# Design review: a 63-residue minibinder against an actinomycete DJ-1/PfpI domain protein

The binder covers a largely greasy patch on the target, a DJ-1/PfpI domain-containing protein from Actinomycetes. Two target helices and several strands form the floor of this patch, and polar and charged loops form its rim.

Target sequence: MLKKVVVPLMPLTEAFELGVACEVFGFHRSDDGLPTYDFSLVAGSPEPIRTRFGYGIDVPYDLDRLDDADLILVPAGGTYAEEDGSYLCAKEPASHMDPLLGKLRAAVDRGAKIASLCSGAFVLGAAGLLDGRKCTTHWRHARRLAELHPAATVDPNVLYVDDDPVLTSAGTAAASTCACTSCVRNRAARWPT

Starting binder sequence: GNEVKISKEEFKRMVDIIEKRGNLTPEQREELQEIVDDYEKNGGIDDDEYLILAILVMAALMQ

Predicted structure:
Amino acid sequence: MLKKVVVPLMPLTEAFELGVACEVFGFHRSDDGLPTYDFSLVAGSPEPIRTRFGYGIDVPYDLDRLDDADLILVPAGGTYAEEDGSYLCAKEPASHMDPLLGKLRAAVDRGAKIASLCSGAFVLGAAGLLDGRKCTTHWRHARRLAELHPAATVDPNVLYVDDDPVLTSAGTAAASTCACTSCVRNRAARWPT
Amino acid sequence: GNEVKISKEEFKRMVDIIEKRGNLTPEQREELQEIVDDYEKNGGIDDDEYLILAILVMAALMQ
Repeated sequence: MLKKVVVPLMPLTEAFELGVACEVFGFHRSDDGLPTYDFSLVAGSPEPIRTRFGYGIDVPYDLDRLDDADLILVPAGGTYAEEDGSYLCAKEPASHMDPLLGKLRAAVDRGAKIASLCSGAFVLGAAGLLDGRKCTTHWRHARRLAELHPAATVDPNVLYVDDDPVLTSAGTAAASTCACTSCVRNRAARWPT
Repeated sequence: GNEVKISKEEFKRMVDIIEKRGNLTPEQREELQEIVDDYEKNGGIDDDEYLILAILVMAALMQ
């Protein structure tokens, strides 16, 4: 049976992660013996969807497409500024996110699978979907996720946690992709002359 | 779930991407080995296992 996969994009979205999701789930790969999905993107918010480099991604704000998804893939993406200089999650989600959070809760109630990548776990947490569950995220964000969701059991040392129907993935690349620029560089000499 | 007809060659290619691109800790490498062992034991994967593998490939390619 064809599985329906929907990706709701965050207002500040990571373009590379989106491109990989499209490659993995969006192309017809039946000639390799791989599954074919009914794959679509939607805006997760009425706010414009933009990358950290300022260009926009034009996708429909049509959250009703989540209503019959077999899999909802929640990518990394910042919608908030953090007090500690992180741009991944705030203490309280903006109200424009409430419709997406409601759709995610409804999807779990009907037995759809929800999977998060990297900081996408913070969206699941905001929906209340991590309470009473074991989960993971990028290790640099695990402390913050646990602070926001004390009823979750956050394990930063695993690749993924599948607590069906909720799957959370830290992934192996999340350590290097989620902006470890600050952890590998402090201050370098500028252009010596 | 439903069986996914993935060749051993394609499965190995996905695992190689995760290992080579992923900067895995020893604990994470052991977790990946469990997925490999399950594939070899069962002679294949189901669609839930394929989903997990696909997500790990995505994470590895996001560097």

On the target, Val20, Ala21, Val24 and Phe25 offer a hydrophobic helical face, and Leu71, Leu117 and Leu167 extend it across the strands. Around them sit Lys113, Asp162 and Asp164, the 157–160 stretch, the chain start at Met1 and Leu2, and the loop from His28 to Tyr37. The binder's third helix (around residues 47–62) lay across the middle. Its second helix leaned on Leu159 and Tyr160, and its first helix and leading loop faced the 28–37 loop.

All structures, gains, losses and flat results here are computational estimates, not measurements. Each design was compared with the working design, meaning the best one so far.

## 1. I18S/E31Y/M62Y

These mutations were made in the starting design. Ile18, in helix 1, had no steady target contact. Glu31, in helix 2, touched Val158, Leu159 and Tyr160 and hydrogen-bonded to the backbone of Leu159. Met62, near the end of helix 3, rested against Phe16 and Glu17.

Compared with the starting design, the triple mutant was predicted to bind more loosely, so the starting design stayed in place. The model did not settle on a reliable placement for the new side chains. Their contacts therefore cannot be read, and the loss cannot be assigned to any one of them.

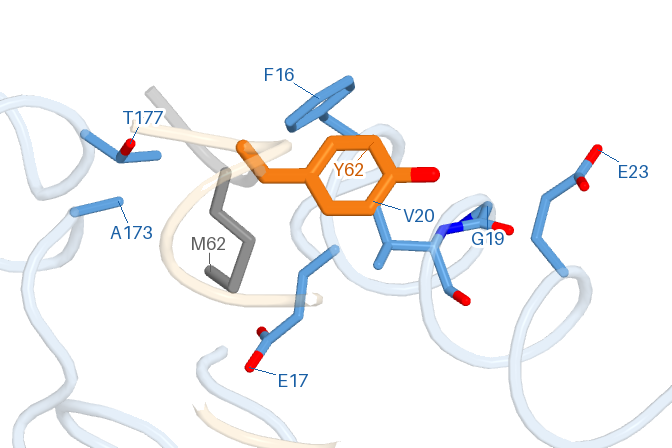
M62Y laid onto the earlier design's pose, with the old side chain in gray, the new one in orange, and target residues Phe16, Glu17, Val20 and Glu23 among those in blue. Throughout, dashed lines are the polar contacts of just the one model drawn; the description keeps to bonds found in a majority of the models.

## 2. Y50E

Tyr50, early in helix 3, touched Leu34, Pro35 and Tyr37 on the target loop.

The predicted binding verdict for Y50E was improved, by a large margin, and it became the working design. Glu50 hydrogen-bonded to Tyr37 and to the backbone of Leu2, and also touched Met1. The binder shifted: Ile6 and Glu10 now met Pro35, and Arg13 reached the backbone of Asp32, while Glu31 lost its bond to the Leu159 backbone. A likely reason is that a small charged side chain suits this polar edge better than a bulky aromatic one.

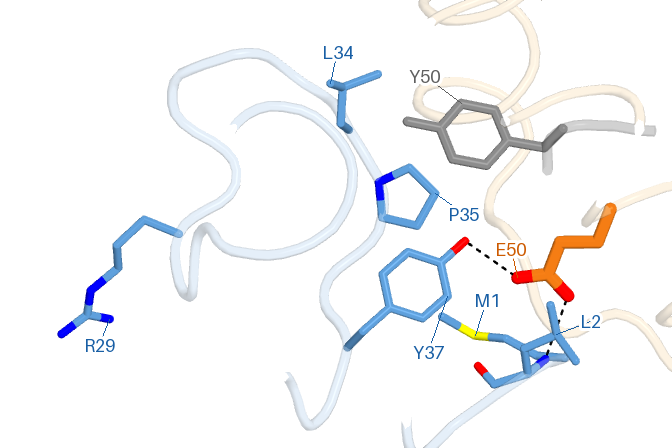
Y50E beside target residues Met1, Leu2, Pro35 and Tyr37.

## 3. Q28E

Gln28, in helix 2, rested on Leu159 of the target.

With Q28E tried in the working design, binding to the target dropped, per the model, and the mutation was not kept. Glu28 came only loosely near Val24. The pose moved, and the salt bridge between the binder's Asp48 and the target's Lys113 disappeared. Losing that pairing of opposite charges probably contributed.

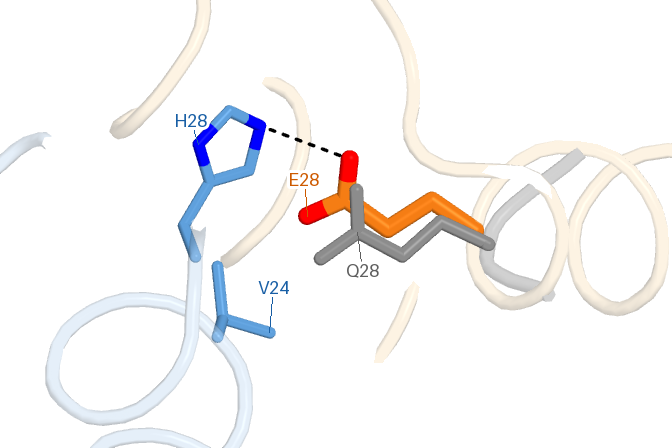
Q28E, with the old binder laid onto the new pose, near target residues Val24 and His28.

## 4. G22L/Q28E/A54L

Here Q28E returned with two partners. Gly22, in the loop between helices 1 and 2, had no steady contact; Gln28 still touched Leu159; and Ala54, in helix 3, sat on Phe25.

Predicted affinity improved over the working design, and all three mutations were carried forward. Leu54 reached both Phe25 and Tyr37, Glu28 hydrogen-bonded to the backbone of Leu159, and Leu22 came just within reach of Leu159. The pose shifted again, bringing Leu56 onto Tyr160. The larger hydrophobic side chain at 54 plausibly helped, but the three were never separated, and Q28E alone had scored as a loss.

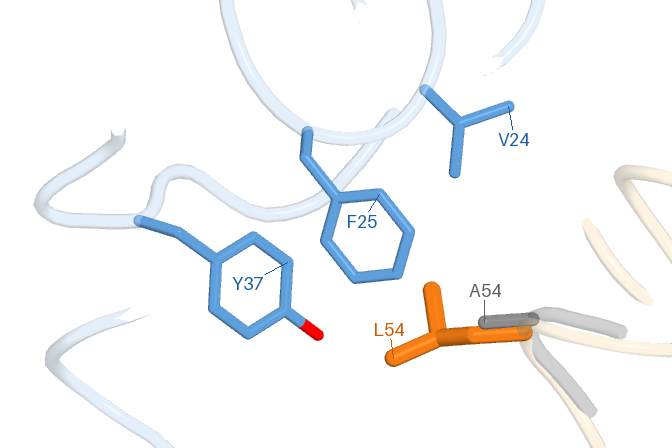
A54L beside target residues Val24, Phe25 and Tyr37.

## 5. A59I

Ala59, in helix 3, made no steady target contact in the working design.

For the binder carrying A59I, the association was predicted to be on par with the working design, which was left unchanged. Ile59 now met Leu159, but Arg13 lost its hydrogen bond to the backbone of Asp32. The new hydrophobic contact and the lost polar one may have roughly cancelled.

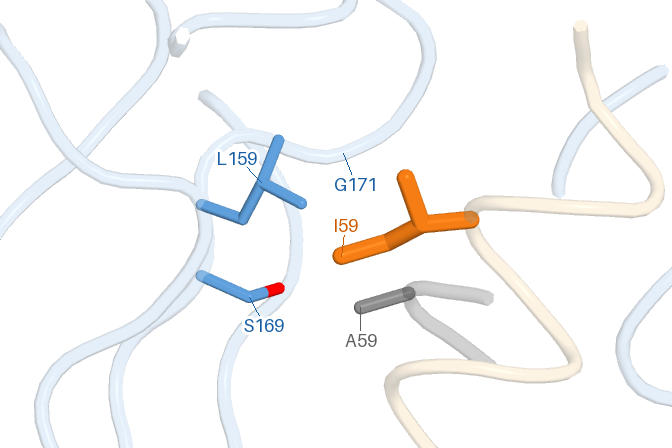
A59I beside target residues Leu159, Ser169 and Gly171.

## 6. E10K/D48F/E50N

Glu10, in helix 1, touched Gly33, Leu34 and Pro35. Asp48 held a salt bridge with Lys113, although the target's like-charged Asp162 and Asp164 were close by. Glu50 touched Leu2 and hydrogen-bonded to Tyr37.

Computed against the working design, the outcome was negative for binding, and none of the three was kept. Lys10 formed a salt bridge with Glu23 but came close to the like-charged Arg29. Phe48 rested on Asp162, and Asn50 moved to Phe25 and the backbone of Val24. Lys5 also lost Met1 and the Leu2 backbone. One probable cost is that phenylalanine cannot replace the charge pairing with Lys113, though the three effects remain entangled.

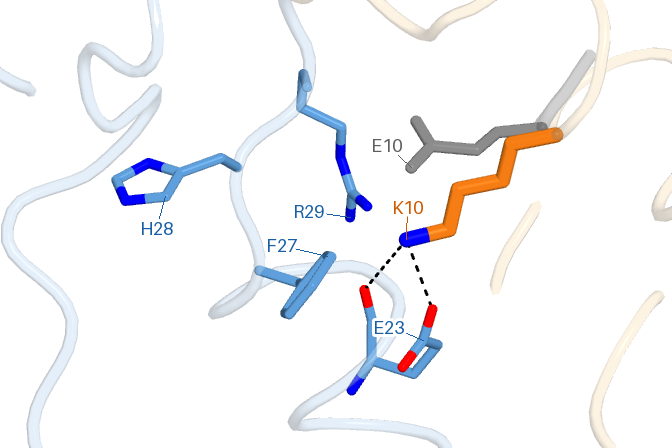
E10K, with the old binder laid onto the new pose, near target residues Glu23, Phe27, His28 and Arg29.

## 7. K20E

Lys20, in helix 1, touched nothing on the target.

K20E was predicted to give binding equivalent to the working design, which stayed as it was. Glu20 made no target contact either. Even a full charge reversal seems to matter little this far from the interface.

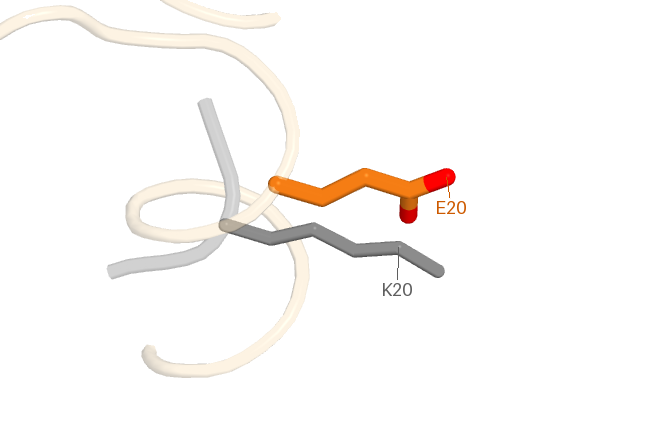
K20E, with no target residue close enough to be drawn.

## 8. E28F

Glu28, carried in since the fourth design, hydrogen-bonded to the backbone of Leu159.

The predicted binding verdict was worsened, and severely, so Glu28 stayed. Phe28 landed on Glu23 and Val24, with the binder in a different pose altogether. Phenylalanine has no side-chain group able to replace the lost hydrogen bond, which may be part of the reason.

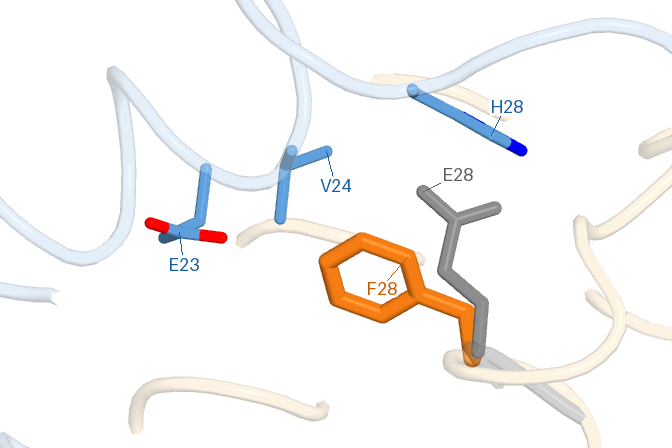
E28F, with the old binder laid onto the new pose, near target residues Glu23, Val24 and His28.

## 9. L61W

Leu61, late in helix 3, rested on Val20.

With L61W tried, predicted binding dropped, and the working design kept its leucine. Trp61 met a wide set of residues, including Leu71, Lys113, Pro165 and Leu167, and hydrogen-bonded to Asp162 and Asp164. Those contacts do not explain the loss. The pose did shift, however, costing Lys5 its contact with Met1 and Arg13 its contact with Gly33, and tryptophan's bulk may have forced that move.

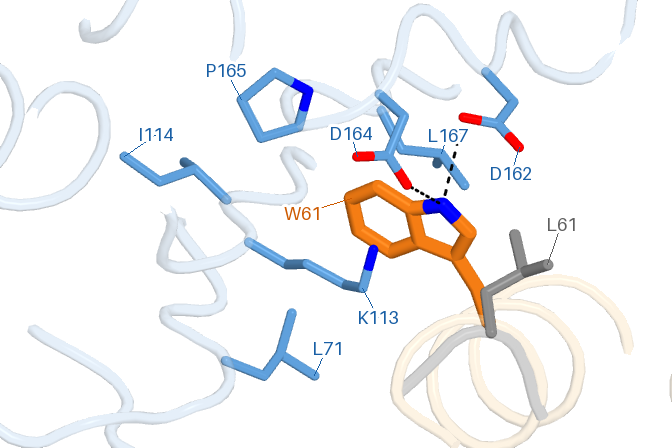
L61W, with the old binder laid onto the new pose, near target residues Leu71, Lys113, Asp162, Asp164 and Leu167.

## 10. I6Q/R13E/Q63H

Ile6, in the leading loop, sat on Pro35. Arg13, in helix 1, touched Gly33 and hydrogen-bonded to the backbone of Asp32. Gln63, at the chain end, had no steady contact.

Predicted affinity diminished relative to the working design, and all three were dropped. Gln6 came only near Asp32, Glu13 touched nothing, and His63 came only near Ala173. Lys5 lost Met1 and the Leu2 backbone, although Leu22 and Glu28 gained contacts with Leu159 and Val158. Putting a negative charge at 13, near Asp32, was probably unhelpful, but the trio cannot be untangled.

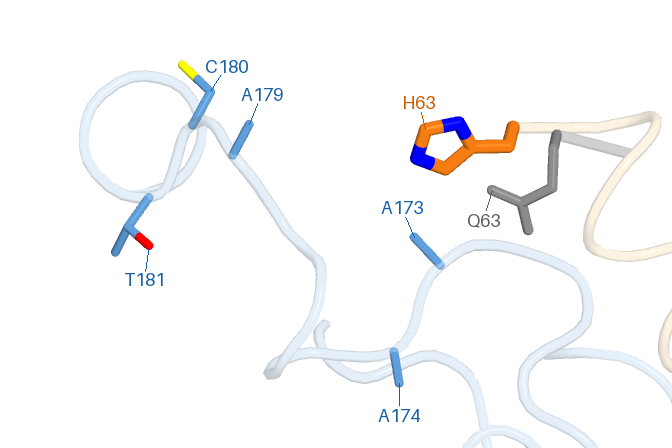
Q63H beside target residues Ala173, Ala174, Ala179, Cys180 and Thr181.

## 11. E31V

Glu31, in helix 2, hydrogen-bonded to Tyr160 in the working design.

The association of the E31V binder was predicted to be on par with the working design, and glutamate was retained. Val31 came only loosely near Tyr160. Valine's side chain cannot hydrogen-bond, so the bond it replaced was probably worth little here.

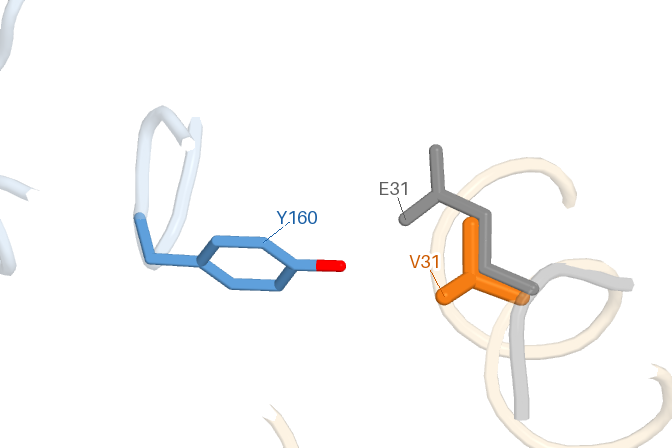
E31V beside target residue Tyr160.

## 12. M58R

Met58, in the middle of helix 3, nestled among Val20, Ala21, Val24, Phe25 and Leu117.

The computed outcome was negative for binding, and methionine stayed. Arg58 gained a salt bridge with Glu17 and a hydrogen bond to its backbone, but lost Val24 and Phe25. Lys5 also let go of Met1 and the Leu2 backbone. A charged side chain is likely a poor fit in so greasy a setting, even with a partner at its edge.

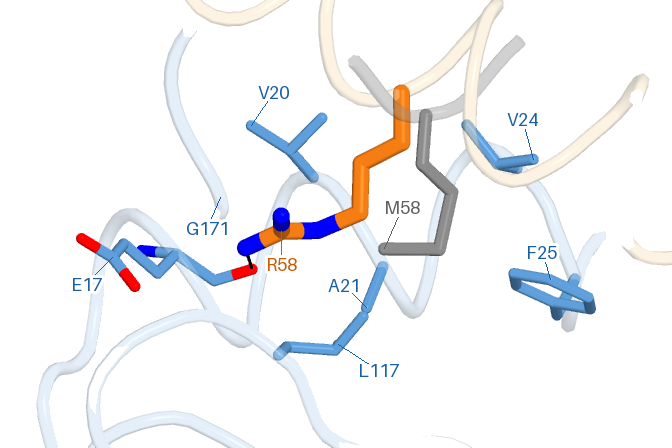
M58R beside target residues Glu17, Val20, Val24, Phe25 and Leu117.

## 13. V57F

Val57, in helix 3, came only near Val24.

V57F was predicted to bind as tightly as the working design, no more and no less, so valine remained. Phe57 made fuller contact with Val24. Elsewhere, Ser7 gained a backbone hydrogen bond with Gly33, while Arg13 lost Gly33 and the backbone of Asp32. The added hydrophobic contact may simply have been offset.

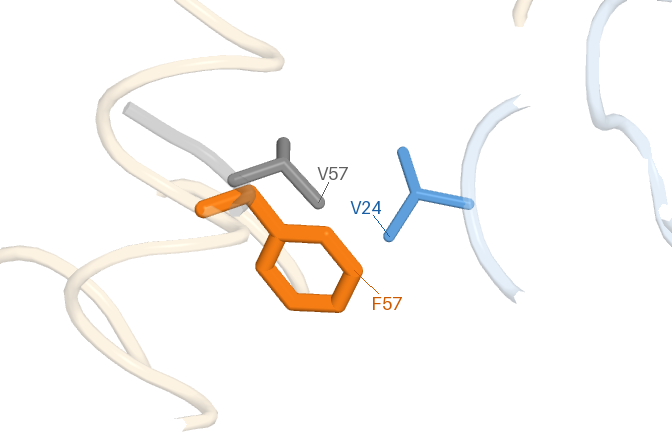
V57F beside target residue Val24.

## 14. E50Y/I52L/M62Y

Glu50 touched Leu2 and hydrogen-bonded to Tyr37. Ile52 rested on Tyr160 and Asp162. Met62 touched Phe16, Glu17, Val20, Gly171 and Thr172.

The predicted binding verdict was worsened, by a large margin, and the working design stood. Tyr50 moved to Thr36 and Tyr37, Leu52 kept only Tyr160, and Tyr62 lost Val20 while hydrogen-bonding to the backbone of Glu17. Lys5 and Ile6 lost their contacts with Met1, Leu2 and Pro35. Removing the charge at 50 is a plausible contributor, though the mutations were not separated.

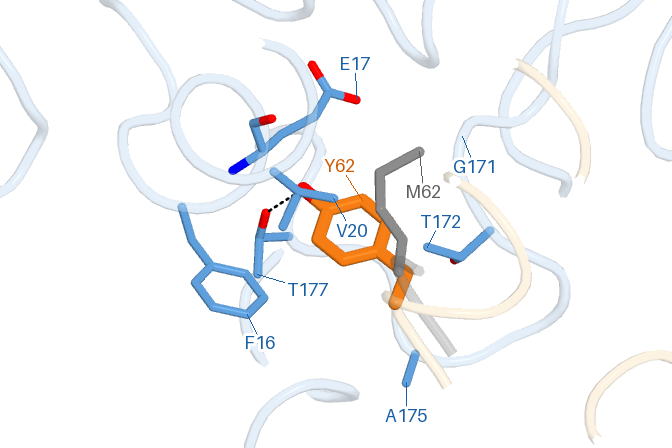
M62Y beside target residues Phe16, Glu17, Val20, Gly171 and Thr172.

## 15. I17L/D46S/A59I

A59I came back with two partners. Ile17, in helix 1, was only near Leu34; Asp46, in the loop before helix 3, and Ala59 had no steady contact.

With the three together, binding to the target rose, per the model, and they entered the working design. Ile59 touched Leu159 and Gly171, whereas Leu17 and Ser46 touched nothing. The pose shifted so that Glu3 met Ser30 and Val4's backbone hydrogen-bonded with Asp31, while Ile6 and Glu10 left Pro35. A59I alone had been flat, so the gain cannot be credited to it, and the contacts do not settle the cause.

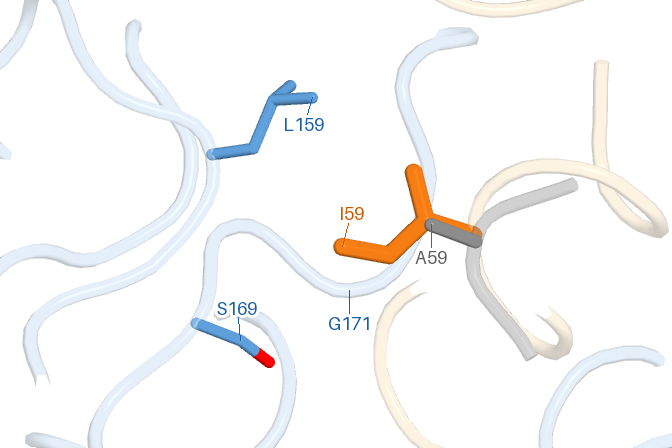
A59I beside target residues Leu159, Ser169 and Gly171.

## The best design

The fifteenth design was the best overall, predicted to bind far more tightly than the start. It carries I17L/G22L/Q28E/D46S/Y50E/A54L/A59I.

Best binder sequence: GNEVKISKEEFKRMVDLIEKRLNLTPEEREELQEIVDDYEKNGGISDDEELILLILVMIALMQ

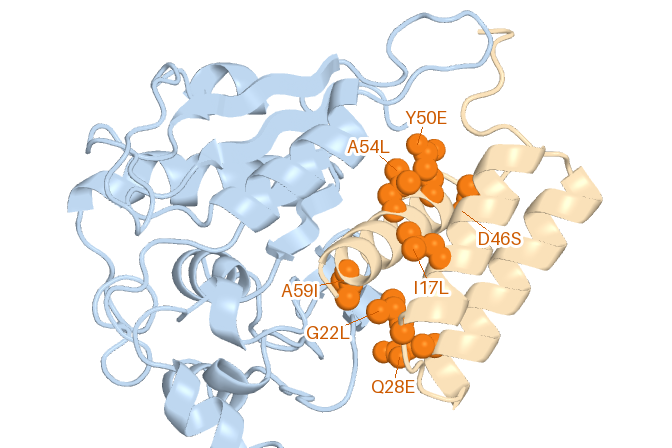
The whole complex, with the target in pale blue, the binder in pale orange, and side chains that differ from the start as orange spheres.

## What this target wants from a binder

The predictions favor a hydrophobic third helix. Position 58 needs an uncharged, flexible side chain such as methionine against Val20, Val24, Phe25 and Leu117; arginine was predicted to cost binding. Leucine suits 61 better than tryptophan, and leucine at 54 belonged to a winning set. At 62, methionine is the safer choice, since tyrosine appeared in two losing sets but was never tested alone.

The rim calls for polarity. Glutamate at 50, facing Leu2 and Tyr37, had the clearest support: it won alone, and both sets that replaced it lost. Aspartate at 48 pairs with Lys113 and seems worth keeping. Glutamate at 28 depends on context, losing alone but winning in company, while phenylalanine there was strongly disfavored.

Positions 20, 31 and 57 tolerated the single changes tried, so they offer freedom more than affinity. The patterns to avoid are charge within the greasy center, bulky aromatics that displace the helix, and the assumption that more contacts mean tighter predicted binding.